# Designing an antibody Fv against a Pseudomonas thioredoxin

The target is thiol reductase thioredoxin from an unclassified Pseudomonas, possibly one domain of it: MKWPIEIHNDDEFQAFISKKTLPVILFFFNGVCDFDGNDTYVIDIINAAYNGKAIYLCVTENNLDPATIELFKKYSINKLPSYAFAIPHRPNEVFTLEKPDCFELGDYLTRFLSFDYGTNS

The starting Fv, numbered sequentially along each chain, is: VH: QVQLTESGPGLVAPSQSLSITCTVSGFSLTDHSVHWVRQPPGKGLEWLVVIWSDDVPYYNSALKSRLSISKDNSKSQVFLKMNSLQTDDTAMYYCARRTEDNYWGQGTTLTVSS VL: DIELTQSPATLSVTPGDSVSLSCRASQSESAEFHWYQQKSHESPRLLIKYVSHSASGIPSRFSGSGSGTDFTLSINSVETEDFGMYFCQQRDGLTYTFGGGTKLEIK

Predicted complex (target, then binder):
Amino acid sequence: MKWPIEIHNDDEFQAFISKKTLPVILFFFNGVCDFDGNDTYVIDIINAAYNGKAIYLCVTENNLDPATIELFKKYSINKLPSYAFAIPHRPNEVFTLEKPDCFELGDYLTRFLSFDYGTNS
Amino acid sequence: QVQLTESGPGLVAPSQSLSITCTVSGFSLTDHSVHWVRQPPGKGLEWLVVIWSDDVPYYNSALKSRLSISKDNSKSQVFLKMNSLQTDDTAMYYCARRTEDNYWGQGTTLTVSS
Amino acid sequence: DIELTQSPATLSVTPGDSVSLSCRASQSESAEFHWYQQKSHESPRLLIKYVSHSASGIPSRFSGSGSGTDFTLSINSVETEDFGMYFCQQRDGLTYTFGGGTKLEIK
């Protein structure tokens, strides 16, 4: 699967959420849409267990783009990397993890991505 | 500075209940999960339970019928209860915030004996 | 439920030796597999997270590898402070399991 998909504003984030087919995870990065050194374990988690289980998006901090600034403000992201989760049957309930430790991230990835979201409302 | 400190009864009779408290400082229980792990004397580690920042718990399946966990975020305390204690529940009990920075309490010893 | 079998139970070595500790899972579950060290009279300490990623402040002589059900902790040139217990841990759904441990002791 080709991931993450870079976005620049909340309208793009909401457009992916509105598809309601899979969980949507938005990665908030500094500089480039990629995991650096100490965070590459996230790639291993996703590839090993969660490939195809969510739509993976990224956004990079950009102090020259008002739409990007507003996206970071909307989810109160002040430390990086950070993560936002939206699940199909609760699209108005975005969960955020601001600079989580590796165990918290593993816990939330498991909690949100181990379910089949194709059943009943 | 992050700290976790366990406190418990020390000695409990068989068939009674354990209640131990983990008091935390340097972080908020609304931001981080807390785990309980035990270690019988001279033996390995046994993971017991986690309570997540949003109060959701997950229990070791073999012990789930005897365990319950709760917390009071305003007091920075996590409470572990275990019913129907037997002598093989004798162990060191740790609470921990599982992180790279290795935040474990020093542990509290429980002895289950008549 | 996942069971983790560590081998050997005890490993006797001389400082300077390079060693490997094995952990085998009864099922292939996820990449969330960790190694902990426990020295005498201390709480456990995270060494390796997610199979192969060193925890903060861990000496480079520690490395992890593995996939599926077979995992290895390698210690290149054991130092005297490395003696103690080593535990593997794997996620089992939303819960966790530890292995039985390997004792690394001086020969």
């Amino acid at each position: 699967m080709k991931w993450p998909i870079e976005i620049h504003n909340d309208d793009e984030f909401q457009a992916f959420i509105s598809k309601k087919t899979l969980p949507v995870i938005l990665f908030f990065f500094n500089g480039v849409c990629d995991f650096d050194g100490n965070d590459t374990y996230v790639i291993d988690i996703i590839n090993a267990a969660y490939n195809g289980k969510a739509i993976y998006l990224c956004v990079t901090e950009n102090n020259l783009d008002p739409a990007t600034i507003e996206l970071f403000k909307k989810y109160s992201i002040n430390k990086l990397p950070s993560y936002a989760f939206a699940i199909p049957h609760r699209p108005n309930e975005v969960f955020t993890l601001e600079k989580p430790d590796c165990f918290e991230l593993g816990d939330y990835l498991t909690r949100f991505l181990s379910f089949d979201y194709g059943t009943n409302s | 500075q992050v700290q976790l400190t366990e406190s418990g009864p020390g000695l409990v009779a068989p068939s009674q209940s354990l209640s131990i408290t983990c008091t935390v400082s340097g972080f908020s229980l609304t931001d981080h999960s807390v785990h309980w792990v035990r270690q019988p004397p001279g033996k390995g580690l046994e993971w017991l339970v986690v309570i997540w920042s949003d109060d959701v718990p997950y229990y070791n399946s073999a012990l789930k019928s005897r365990l319950s966990i709760s917390k009071d975020n305003s007091k920075s305390q996590v409470f572990l209860k275990m019913n129907s204690l037997q002598t093989d529940d004798t162990a060191m009990y740790y609470c921990a915030r599982r992180t790279e920075d290795n935040y474990w309490g020093q542990g509290t010893t429980l002895t289950v004996s008549s | 439920d996942i069971e983790l079998t560590q081998s050997p139970a005890t490993l006797s070595v001389t400082p300077g030796d390079s060693v490997s500790l094995s952990c085998r899972a009864s099922q292939s579950e996820s990449a969330e597999f960790h190694w902990y060290q426990q020295k005498s009279h201390e709480s456990p300490r995270l060494l390796i997270k997610y199979v192969s990623h060193s925890a903060s402040g861990i000496p480079s002589r520690f490395s992890g590898s593995g996939s599926g059900t077979d995992f290895t902790l390698s210690i290149n040139s054991v130092e005297t402070e490395d003696f103690g217990m080593y535990f593997c841990q794997q996620r089992d759904g939303l819960t966790y399991t530890f292995g039985g441990g390997t004792k690394l002791e001086i020969k």

All structures here are predicted, and every verdict on binding is computed from them rather than measured.

## The CDR-H2 and CDR-L2 loops

The first mutant, VH D54P, is predicted to destabilize the complex severely. In the parent sequence, VH D54 in CDR-H2 forms a salt bridge with target R111. Proline has no charge to offer the arginine and also restricts the backbone of the loop. Either effect could matter, but the mutant cannot be placed reliably on the target, so they cannot be told apart.

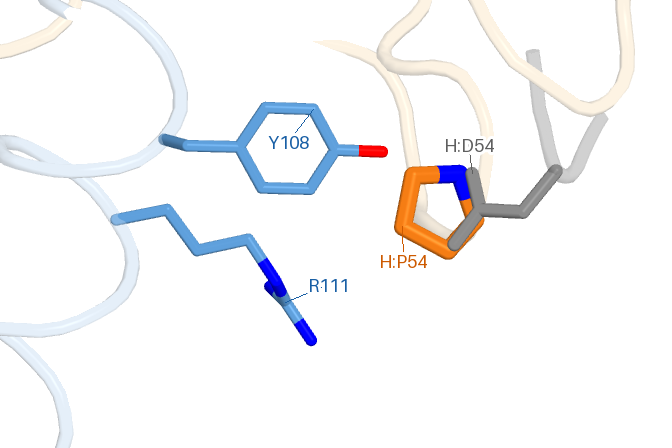
VH D54P beside target Y108 and R111, with the old side chain in gray, the new one in orange and target residues in blue. Here and below, any dashes link polar atoms that lie close in one sampled model; only those that persist from model to model count as bonds in the text.

With VL H53I, in CDR-L2, computed binding goes down. The histidine rests against target T40 and Y41 and hydrogen-bonds to target D44, whereas isoleucine only grazes Y41. New contacts elsewhere, from VH V56 to target R111 and from VH R98 to target D107, do not make up the difference. This edge of the site seems to suit a ring with a polar group better than a branched hydrocarbon.

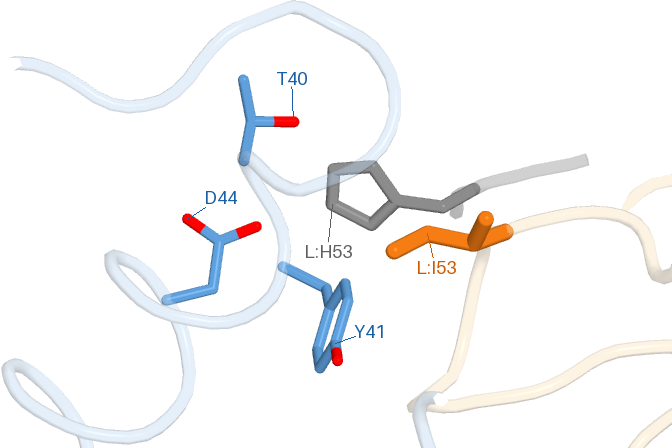
VL H53I with target T40, Y41 and D44.

Combining VH W52E with VL Y50L/H53F is predicted to weaken binding greatly, and no dependable complex emerges. In the parent, VH W52 lies across target D107, Y108 and R111. VL Y50 covers target Y41, I45 and C102 and hydrogen-bonds to the C102 backbone. The mutant gives up both large rings, puts an acid where it could repel target D107, and removes the polar atoms of VL H53. The blame cannot be assigned to any one change.

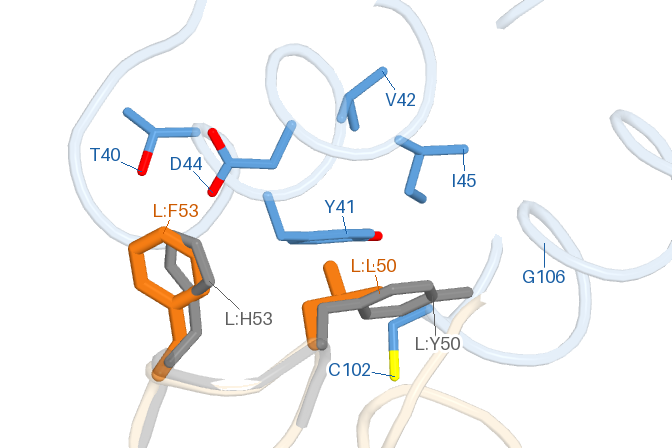
VL Y50L/H53F laid onto the parent's pose, near target T40, Y41, D44, I45 and C102.

## Around the helix bearing target E104, D107 and R111

VH H32R/D54N with VL Y96K is also expected to be a far weaker binder. In the parent, VH H32 in CDR-H1 hydrogen-bonds to target E104, and VL Y96 in CDR-L3 does the same to target D107. Basic residues might seem natural partners for these acids, yet the mutant finds no reliable binding position. The long side chains may not fit, or neutralizing VH D54 may cost too much at target R111.

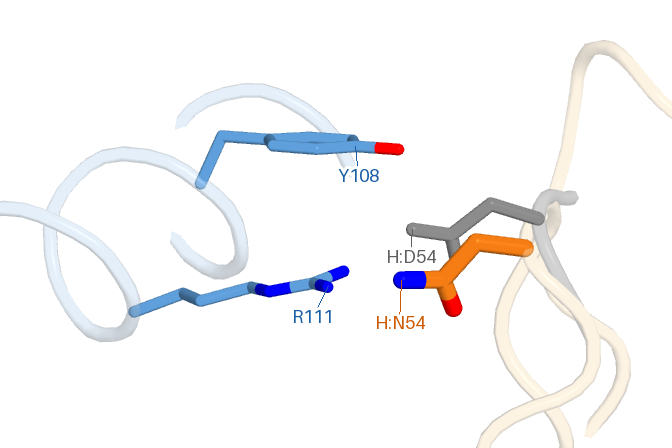
VH D54N laid onto the parent's pose, beside target Y108 and R111.

VH Y58R leaves predicted binding essentially unchanged. This CDR-H2 tyrosine only brushes target R111, and the arginine makes no lasting contact. VH V56 gains contact with target R111 and VH R98 pairs with target D107, while VL H53 loses its hold on target T40 and D44. The position appears peripheral enough to tolerate the swap, and the parent is retained.

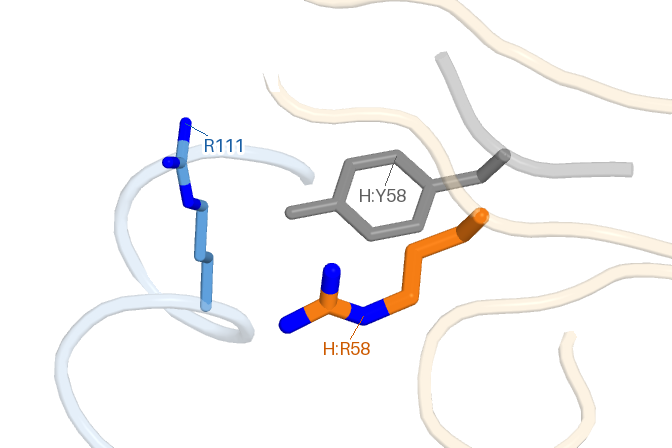
VH Y58R near target R111.

## The CDR-L1 and CDR-L3 loops

The modelled interaction gets weaker with VL S30V. The CDR-L1 serine has only a glancing contact with target A49, and valine has no persistent one. Salt bridges even appear from VH R97 to target E104 and from VH R98 to target D107. The contacts do not explain this loss.

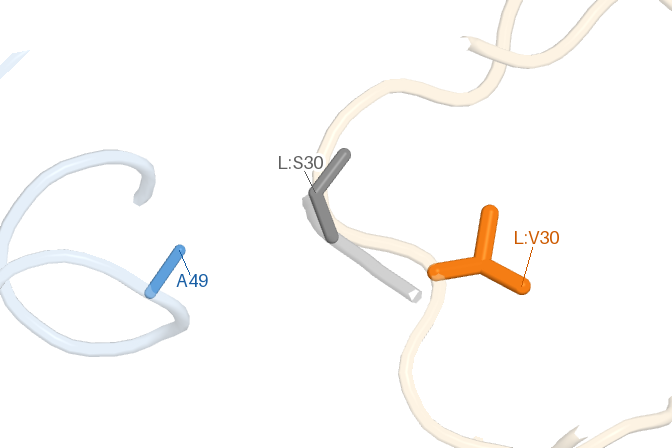
VL S30V near target A49.

VL Y96F is predicted to stabilize the complex. Removing the hydroxyl removes the hydrogen bond to target D107, which the ring now only skims. Meanwhile, VH R98 forms a salt bridge with D107, and the backbone of VH E100 hydrogen-bonds to target D101. The aspartate may be better served by a charged partner than by a hydroxyl, although the same bridge appears in earlier mutants that bring no gain. VL Y96F is carried forward into the parent sequence.

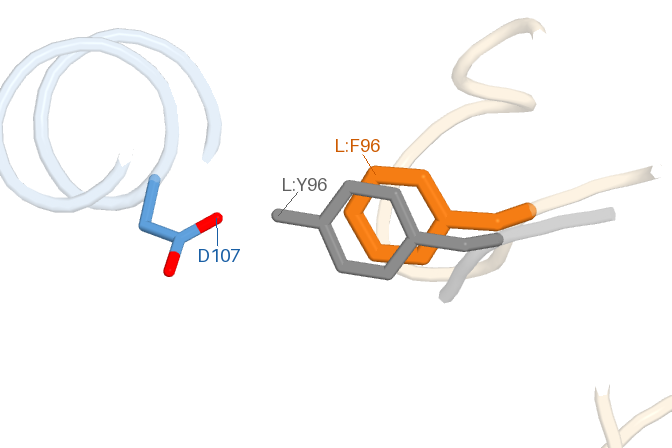
VL Y96F beside target D107.

## Heavy-chain loops and CDR-L3 along the target helix

Computed binding falls steeply for VH Y58M/R98K/T99N. In CDR-H3, VH K98 still lies against target F103 but does not reproduce the arginine's salt bridge with target D107. VH N99 keeps the threonine's contact with target D101, VH M58 loses a marginal one with target R111, and the backbone bond from VH E100 disappears. Lysine may lack the reach and geometry of arginine here, though the accompanying changes prevent a firm conclusion.

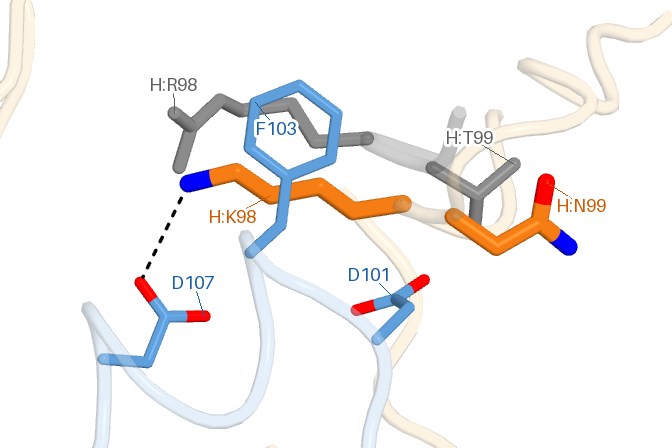
VH R98K/T99N with target D101, F103 and D107.

Pairing VH S53N/D54Y with VL L94I is predicted to destabilize the complex markedly. VH Y54 merely grazes target R111 where aspartate formed a salt bridge, and VH N53 loses the serine's faint contact with target Y108. VL L94 nestles against target T110 and R111, but isoleucine, branched nearer the backbone, holds neither. VH E100 also trades its bond to target D101 for contact with target C102. Releasing R111 from both chains at once is a plausible cause.

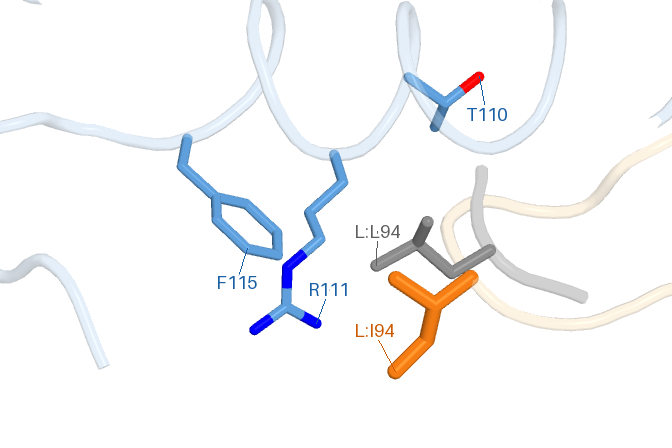
VL L94I with target T110, R111 and F115.

VH V56Y with VL R91L/G93D is expected to be a weaker binder. VL L91 stays against target T110 but cannot make the arginine's hydrogen bond to it or its salt bridge with target D107. VL D93 only brushes target T110 and S114. There are gains: VH Y56 meets target R111 more fully than valine does, and VH S53, VH R97 and VL K49 pick up target Y108, E104 and F103, respectively. The lost polar bonds of VL R91 may outweigh them.

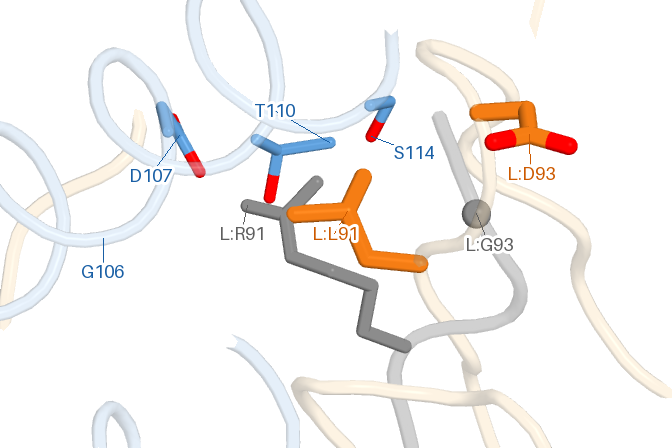
VL R91L/G93D with target G106, D107, T110 and S114.

The modelled interaction gets much weaker for VH W52D with VL E29W/R91H, which yields no trustworthy complex. VL E29 has no regular target contact in the parent, but VH W52 and VL R91 both engage target D107. Replacing the tryptophan with an acid and the arginine with a shorter, mostly neutral histidine probably leaves that aspartate in unfavorable surroundings.

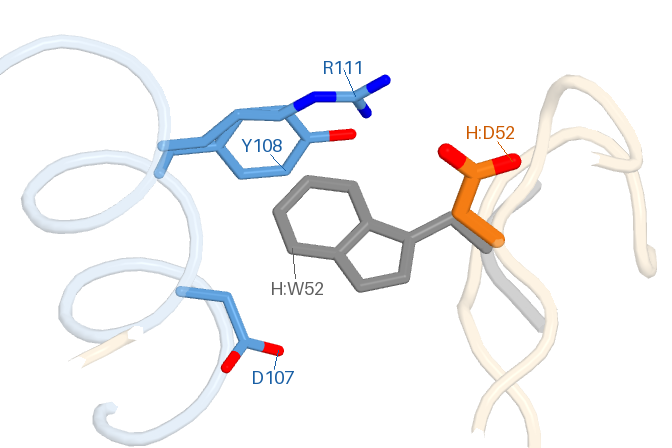
VH W52D laid onto the parent's pose, near target D107, Y108 and R111.

## The light chain against target Y41 and C102

The framework change VL K49F is predicted to weaken binding. Lysine contacts target C102, and phenylalanine extends this to target Y41 and F103. New contacts also form through VH S53, V56 and R97. However, neighboring VL Y50 loses both its packing and its backbone hydrogen bond with target C102, and VH E100 loses its bond to target D101. The new ring seems to displace interactions worth more than those it adds.

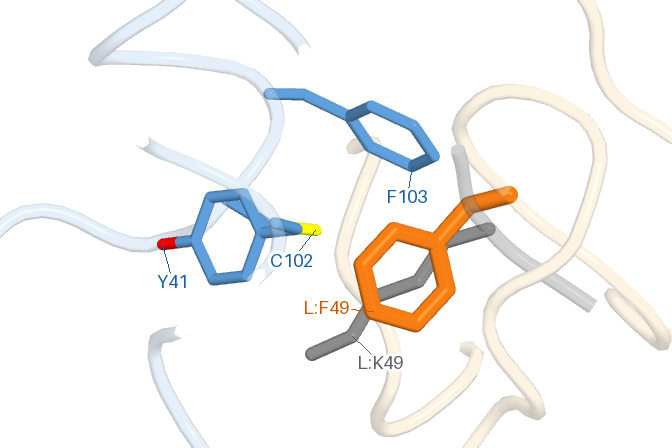
VL K49F with target Y41, C102 and F103.

With VL H53Y, computed binding stays about level. In the current parent, the histidine lies against target T40 and Y41. Tyrosine keeps Y41 and exchanges the T40 contact for a hydrogen bond to target D44. This looks like an even trade between polar rings, and the change is not adopted.

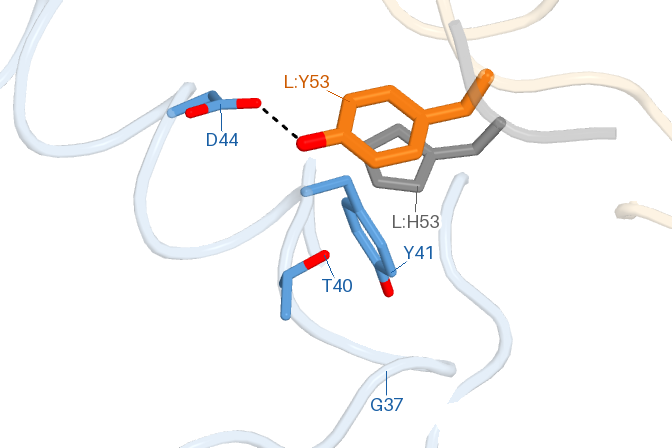
VL H53Y with target G37, T40, Y41 and D44.

## CDR-H3, CDR-L2 and the target loops

VH E100Y sends computed binding down. The backbone hydrogen bond to target D101 survives, and the new ring adds packing against the same residue. Elsewhere, VH V56 gains contact with target R111 while VL H53 loses target T40. These small shifts do not clearly account for the outcome.

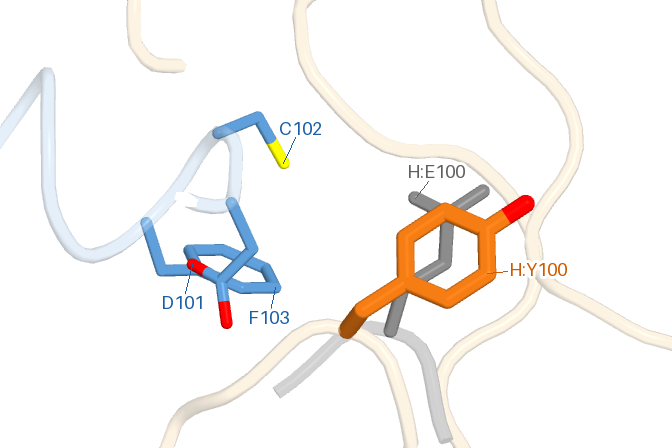
VH E100Y with target D101, C102 and F103.

VH R98K/E100K with VL H53T is expected to be a much weaker binder. The changes replace the arginine paired with target D107, reverse a charge beside target D101, and remove the ring that rests on target T40 and Y41. With no credible placement to inspect, the cause stays open, though both mutants carrying VH R98K fare very poorly.

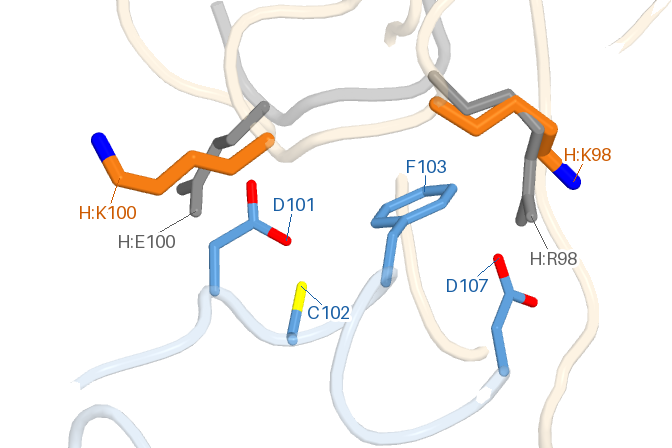
VH R98K/E100K with target D101, C102, F103 and D107.

On its own, VH T99F is predicted to weaken binding drastically. The parent's threonine sits against target D101, and the mutant has no well-defined binding position. A phenyl ring is probably too large or too nonpolar for this spot.

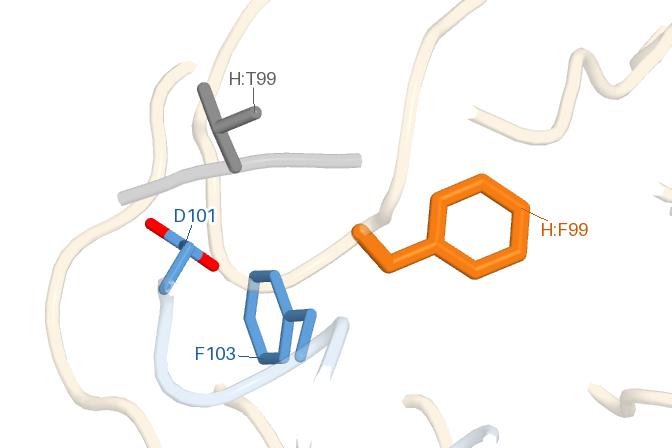
VH T99F laid onto the parent's pose, near target D101 and F103.

VH R98W/E100Y with VL H53Y is predicted to strengthen binding. VH W98 gives up the salt bridge with target D107 and only skims target D101 and F103. VH Y100 keeps the backbone bond to D101, spreads over target P100, D101 and E104, and hydrogen-bonds to E104, which VH H32 releases. VH T99 now meets target F103 and E104, and VL K49 also reaches F103. VL Y53 lies against target N38 and Y41, hydrogen-bonding to target T40 and to the backbone of target G37 and Y41.

Neither tyrosine helps alone, and VH R98W is never tested alone, so the gain belongs to the combination. The tryptophan may reshape CDR-H3 so that its neighbors sit better. All three changes are kept.

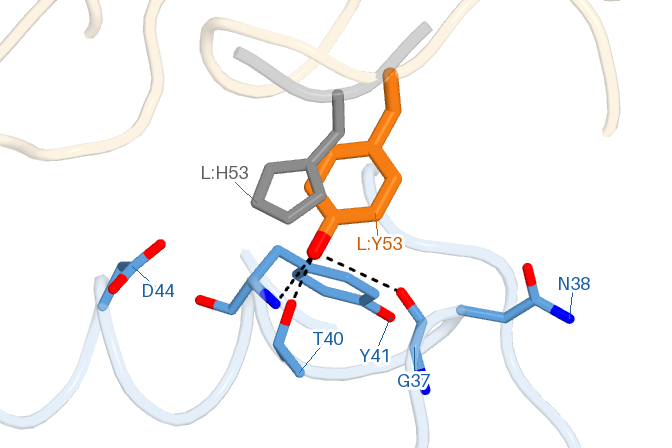
VL H53Y with target G37, N38, T40, Y41 and D44.

## The whole interface

The best design carries VH R98W/E100Y and VL H53Y/Y96F. Its interface is modelled with confidence, and it is expected to be a far stronger binder than the starting Fv.

Its sequence is: VH: QVQLTESGPGLVAPSQSLSITCTVSGFSLTDHSVHWVRQPPGKGLEWLVVIWSDDVPYYNSALKSRLSISKDNSKSQVFLKMNSLQTDDTAMYYCARWTYDNYWGQGTTLTVSS VL: DIELTQSPATLSVTPGDSVSLSCRASQSESAEFHWYQQKSHESPRLLIKYVSYSASGIPSRFSGSGSGTDFTLSINSVETEDFGMYFCQQRDGLTFTFGGGTKLEIK

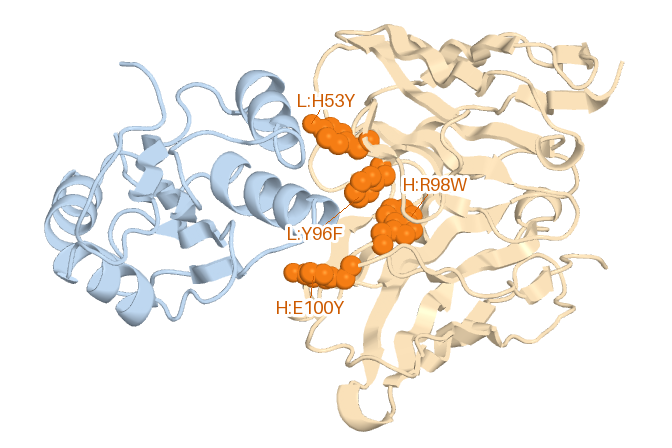
The final complex, with the target in pale blue, the binder in pale orange and the side chains that differ from the start as orange spheres.

Along the helix bearing target D107 and R111, the predictions favor complementary charges flanked by nonpolar packing: an acid at VH 54 for R111, arginine at VL 91 for D107, tryptophan at VH 52 and leucine at VL 94. Much of this evidence comes from combined changes. At VL 96, phenylalanine is preferred to tyrosine, while VH Y58 hydrogen-bonds to target R111 in the final model but seems less essential.

From target P100 to E104, the models favor a small residue at VH 99 and tyrosine at VH 100, the latter only in company with VH W98 and VL Y53. VL H34, L46 and K49 close around target F103. Near target Y41, they favor polar rings at VL 50 and VL 53 that can both pack and hydrogen-bond.

The predictions argue against proline at VH 54, a bulky ring at VH 99 or VL 49, isoleucine at VL 53 and valine at VL 30. Less directly, they discourage acids at VH 52, lysine at VH 98, and removing the charges that VH D54 and VL R91 present to the target helix.